Biochemist: The target is phosphinothricin acetyltransferase YwnH: MRVRLAEPKDTVSIAAIYNQGIEERSSTFETAPRSLADMLDRINAMERYPVLVMVDEANQVFGWAGLSSYRGRACYDGIADFSIYLDRSVRGEGLGKQLLQSLLAEAEARGFWKVLSRIFTFNHASLALCEACGFRQVGVYEKHACLEGRWLDCVIVERLFPINQPA

The starting nanobody, numbered sequentially along its chain, is: QVQLVESGGGLVQAGGSLRLSCTASGYTGSIYVMAWYRQAPGKERELVAAINGFFRTLYADSVKGRFTISRDNTKNTVSLQMDSLKPEDTAVYYCNAKVRDRDTLSFEEFWGQGTQVTVSS

Structural biologist: All structures and binding effects here are computed estimates, which only experiments could confirm.

Biochemist: The first candidate combines F55G in CDR2 with T104N in CDR3. The binder's F55 has no consistent target contact, and its T104 grazes the target's V3 and R4. Is binding gained or reduced?

Structural biologist: Gained, according to the prediction, so this becomes the baseline. G55 stays clear of the target, while N104 brushes the target's R2 and V3. Such faint contacts don't explain the gain, and neither substitution can be credited alone.

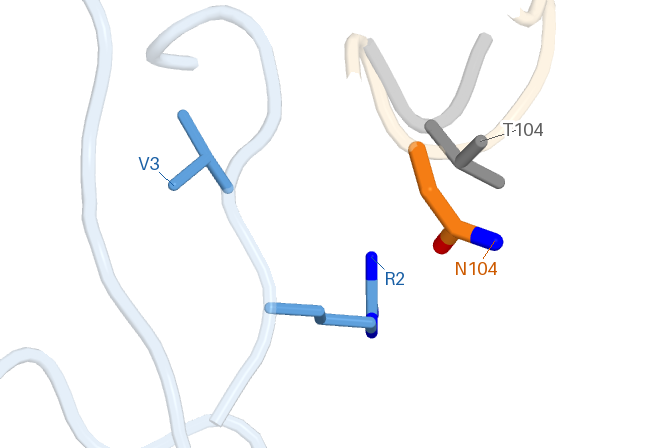
T104N beside the target's R2 and V3, with the old side chain gray, the new one orange and target residues blue. The close-ups each come from a single predicted structure, whose polar contacts are dashed; the description keeps to bonds found in a majority of the models.

Biochemist: The binder's Y32 in CDR1 rests against the target's A105, E108 and A109, and its F54 against the target's R110. Do Y32K and F54P together disrupt association?

Structural biologist: Yes, predicted association is severely disrupted, and the baseline stays. No reliable bound arrangement emerges. Losing two aromatic rings probably strips away packing against this helix, and proline may also distort CDR2.

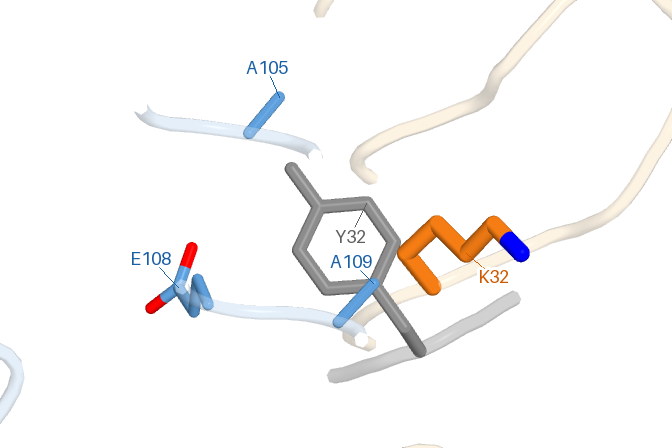
Y32K with the target's A105, E108 and A109.

Biochemist: The binder's V33 only just reaches the target's E108 and I163. What is the net effect of V33I?

Structural biologist: No net effect is predicted, so it isn't kept. Isoleucine's extra carbon packs against both residues, and the binder's F107 picks up the target's E106. However, the binder's R100 loses packing with the target's E106 and A109, which may cancel the benefit.

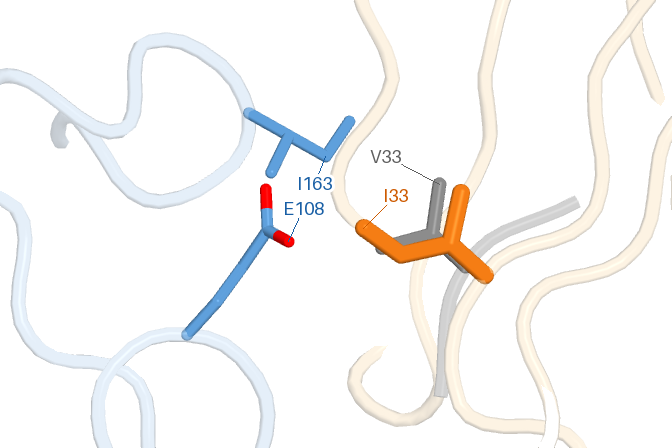
V33I with the target's E108 and I163.

Biochemist: Would you expect S106V to help engagement? This CDR3 serine makes no lasting contact with the target.

Structural biologist: No, modelled engagement seems unaffected, and serine stays. Valine finds no partner either, which probably explains the indifference, though the binder's R100 stops packing against the target's E106.

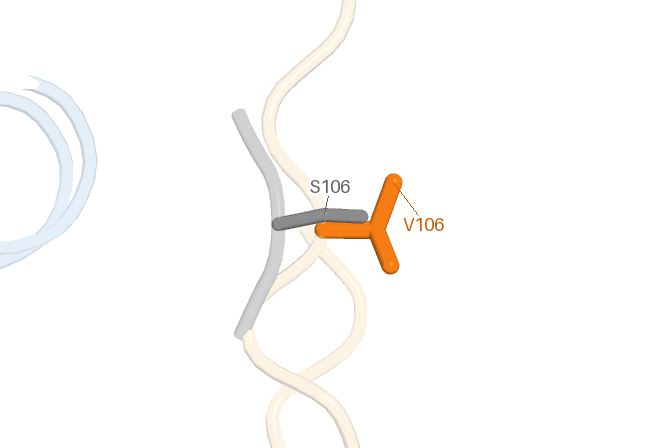
S106V, with no target residue close enough to be drawn.

Biochemist: I'm thinking about V33N with K98H. The binder's V33 skims the target's E108 and I163, and its K98 forms a salt bridge with that same E108. Worth it?

Structural biologist: Probably not; binding is predicted to fall, so both are dropped. N33 hydrogen-bonds to the target's E108, but the shorter, mostly neutral H98 loses touch. The new bond may be poor compensation for giving up both a charge pair and a nonpolar side chain.

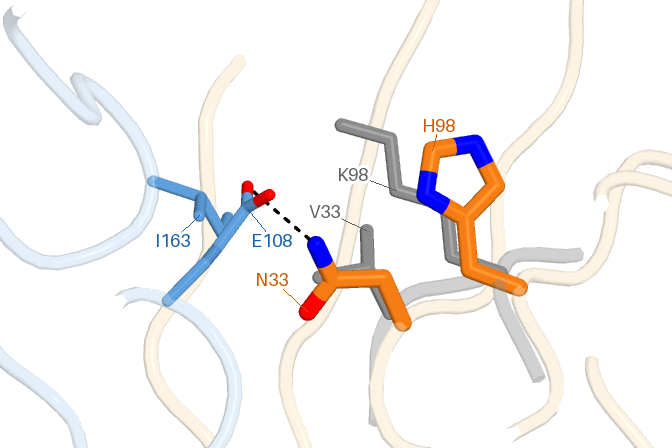
V33N and K98H with the target's E108 and I163.

Biochemist: In CDR2, the binder's R56 lies along the target's N164, Q165 and P166, hydrogen-bonding to the Q165 backbone. The binder's L58 covers the target's P162 and I163. True or false: R56Y with L58F would favor binding.

Structural biologist: False; predicted binding is strongly disfavored, and we keep the baseline. The model can't place this candidate with confidence. Two rigid rings may fit poorly where more flexible side chains followed the target's C-terminal stretch, though either could be responsible.

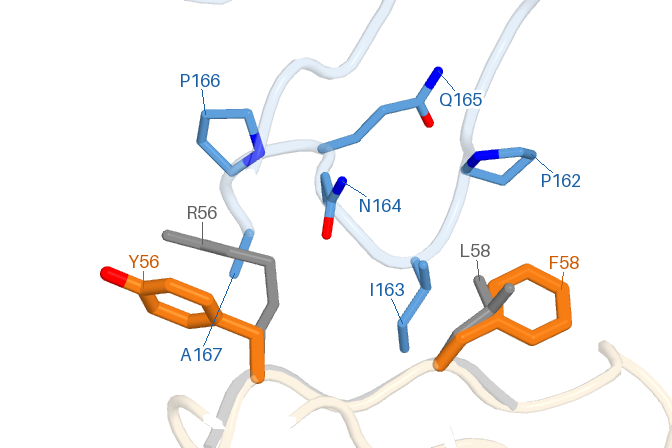
R56Y and L58F, laid onto the earlier design's pose, with the target's P162 through A167.

Biochemist: In the baseline, F107 of CDR3 leans on the target's A105. Does F107P gain or reduce binding?

Structural biologist: It gains predicted binding and becomes the baseline. Proline nestles against the target's Q101, S102 and A105. The binder's D103 gains a backbone hydrogen bond to the target's R2, its S106 hydrogen-bonds to the target's Q98, and its R56 reaches the target's I163. I infer that the compact ring suits this helix surface and holds CDR3 in a useful shape.

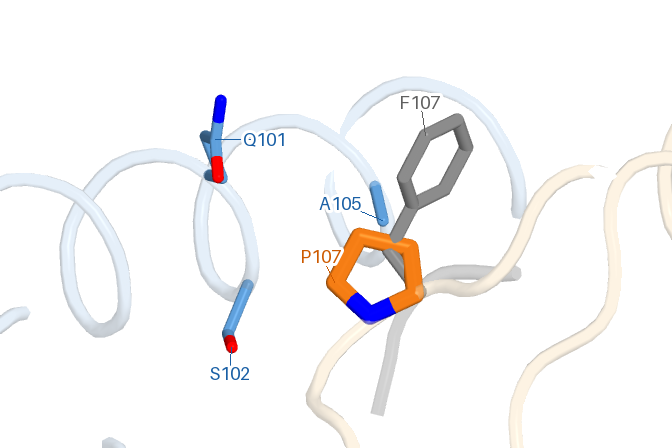
F107P with the target's Q101, S102 and A105.

Biochemist: Now that the binder's S106 hydrogen-bonds to the target's Q98, does S106V disrupt association?

Structural biologist: No, the model says association is promoted, and valine joins the baseline. It packs against the target's V3 and Q98, apparently a better use of the space than the hydrogen bond. The same substitution was neutral earlier, so the neighboring proline probably brings this position within reach of the target.

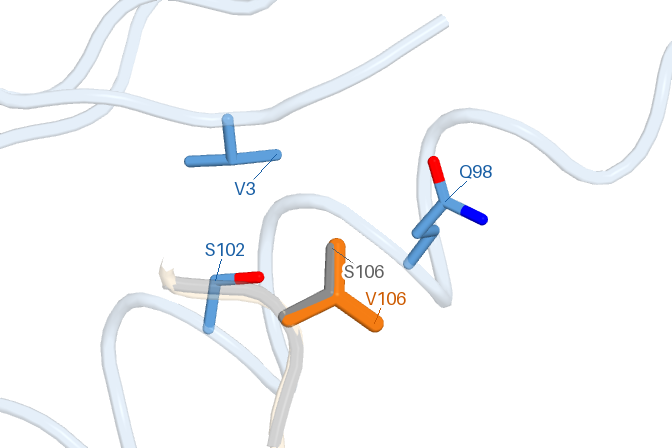
S106V with the target's V3, Q98 and S102.

Biochemist: The binder's L105 sits against the target's V3, R4, L5 and L52, with a backbone-to-backbone hydrogen bond to V3. What is the net effect of L105I?

Structural biologist: A net loss in computed binding, so leucine stays. Isoleucine retains those contacts and adds packing and a backbone hydrogen bond with the target's S102. But the binder's V106 loses the target's V3 and Q98, and its V33 loses the target's E108. Branching closer to the backbone may shift the loop at its neighbors' expense.

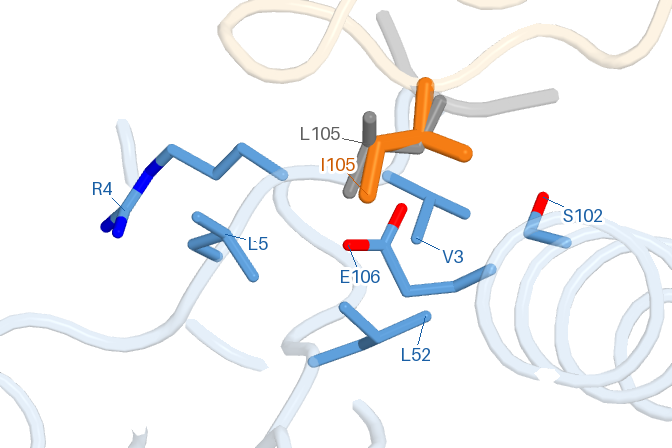
L105I with the target's V3, R4, L5, L52, S102 and E106.

Biochemist: The binder's R100 forms a salt bridge with the target's E106. Would you expect R100V to help?

Structural biologist: No, predicted engagement is about the same, and arginine is retained. Valine merely grazes the target's A105, while the binder's L105 gains a backbone hydrogen bond to the target's S102. Either the bridge contributes little or the new bond offsets its loss.

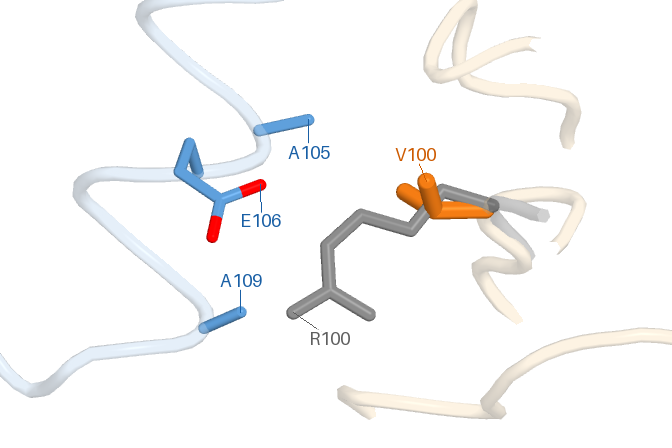
R100V with the target's A105, E106 and A109.

Biochemist: How about Y32H with F54W? The binder's Y32 contacts the target's A105, E108 and A109, and its F54 contacts the target's R110. Worth trying?

Structural biologist: Probably not; the prediction is weaker binding, so neither is adopted. Tryptophan spreads across the target's A109, R110 and G111, and the binder's L105 and V106 gain backbone hydrogen bonds to the target's S102. Yet histidine no longer reaches the target's A105, and the target's E108 loses both the binder's V33 and the salt bridge from its K98. The resized rings may seat the binder less well along the helix.

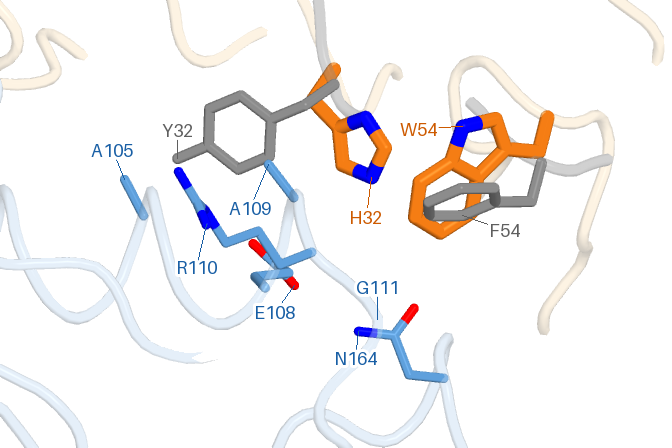
F54W and Y32H with the target's A105, E108, A109, R110, G111 and N164.

Biochemist: The binder's N52 packs against the target's I163 and hydrogen-bonds to its N164, while the binder's L58 meets the target's P162 and I163. True or false: N52H with L58S would favor binding.

Structural biologist: False; modelled binding falls steeply, and the baseline holds. Histidine contacts the target's A109 instead, abandoning the hydrogen bond, and serine keeps only the target's I163. The binder's L105 gains a backbone hydrogen bond to the target's S102, but that seems little recompense for loosening CDR2's hold on this largely nonpolar patch.

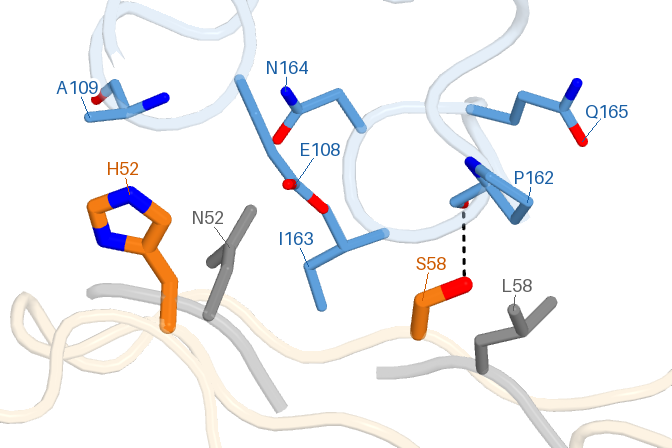
N52H and L58S with the target's E108, A109 and P162 through Q165.

Biochemist: Next come S30G and V33I in CDR1. The binder's S30 has no regular partner, and its V33 now packs on the target's E108. Is binding gained or reduced?

Structural biologist: A gain is predicted, and both enter the baseline. I33 spans the target's E108 and I163, while G30 stays out of contact. The binder's K98 loses its salt bridge to the target's E108, so that bridge appears dispensable. Better filling by isoleucine is plausible, but V33I alone was neutral on an earlier baseline, so glycine or the intervening CDR3 changes may matter too.

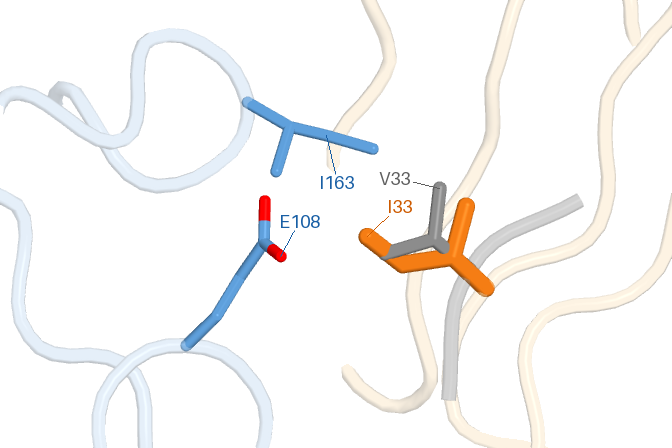
V33I with the target's E108 and I163.

Biochemist: Neither the binder's M34 in CDR1 nor its R102 in CDR3 touches the target consistently. Does M34L with R102P disrupt association?

Structural biologist: No, computed association is essentially unaffected, and the pair isn't carried forward. Both replacements also stay off the target, and the loops seem to tolerate them.

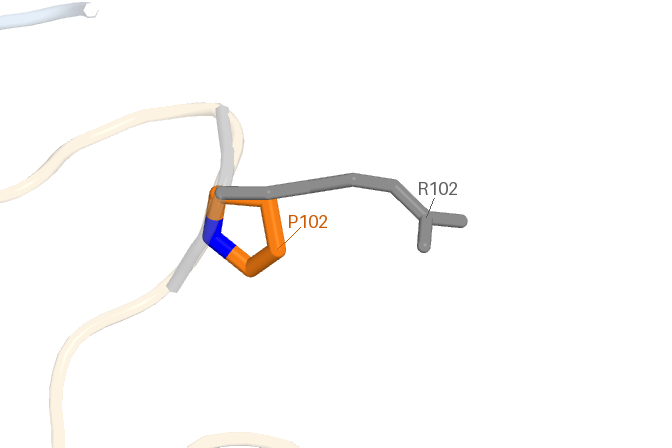
R102P, with no target residue near enough to be shown.

Biochemist: What is the net effect of I51L with L105F? The binder's I51 brushes the target's I163, and its L105 still packs against the target's V3, R4, L5 and L52, backbone-bonded to V3.

Structural biologist: A large net loss in predicted binding, so both are rejected. L51 makes the same faint contact. F105 keeps leucine's contacts, reaches the target's E106 and forms a backbone hydrogen bond to its S102. The binder's K98 regains its salt bridge, but its D103 loses the backbone hydrogen bond to the target's R2. Given the L105I result, I suspect this site is particular about shape and the ring displaces CDR3, though I51L could contribute.

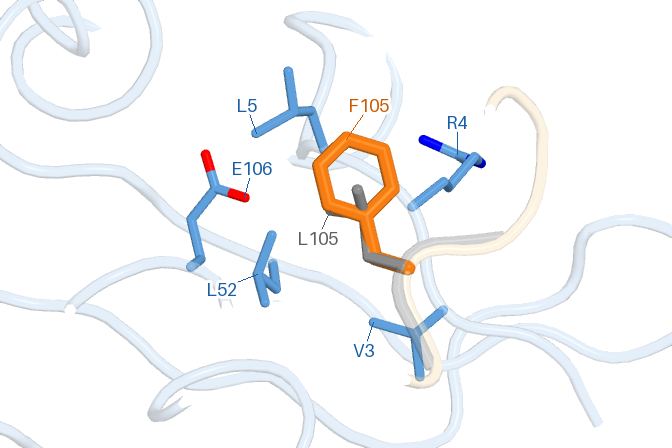
L105F with the target's V3, R4, L5, L52 and E106.

Biochemist: The binder's G29 in CDR1 has no stable target contact. Would you expect G29D to help?

Structural biologist: No, engagement looks unchanged in the model, so glycine remains. Aspartate finds no partner either, presumably leaving its charge in solvent.

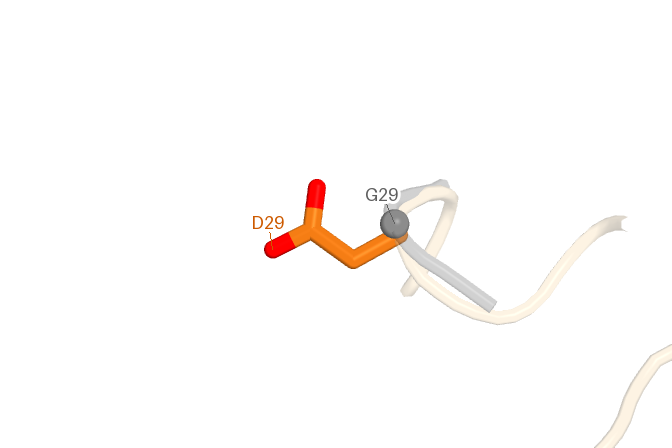
G29D, with no target residue close enough to appear.

Biochemist: Which design comes out best overall?

Structural biologist: The one carrying S30G, V33I, F55G, T104N, S106V and F107P. Its predicted binding is far better than the starting design's, and its interface is modelled with confidence.

Its sequence is: QVQLVESGGGLVQAGGSLRLSCTASGYTGGIYIMAWYRQAPGKERELVAAINGFGRTLYADSVKGRFTISRDNTKNTVSLQMDSLKPEDTAVYYCNAKVRDRDNLVPEEFWGQGTQVTVSS

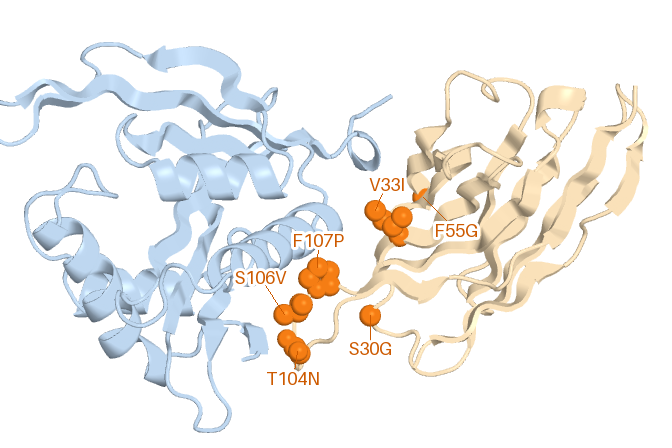
The final complex, with the target pale blue, the binder pale orange and side chains that differ from the start as orange spheres.

Biochemist: So what does this target want from a binder?

Structural biologist: The predictions favor a closely fitted CDR3: leucine at 105 against the target's V3, R4, L5 and L52, valine at 106 against its V3 and Q98, and proline at 107 against its Q101, S102 and A105. Hydrogen bonds from the binder's D103, N104 and L105 secure the target's R2 and V3.

They also favor the binder's aromatic Y32 and F54 along the target's A105 to G111, with nonpolar I33 between the target's E108 and I163. The target's P162 to N164 suits the binder's hydrogen-bonding N52, long R56 and aliphatic L58. Most of these preferences come from paired substitutions, so individual contributions remain uncertain.

The salt bridges from the binder's K98 and R100 look less important than fit. The predictions argue against isoleucine or, less certainly, phenylalanine at binder position 105, against replacing the rings at 32 and 54 together, and against disturbing CDR2's hold on the target's C-terminal stretch. Extra contacts at one position can come at the cost of better ones elsewhere.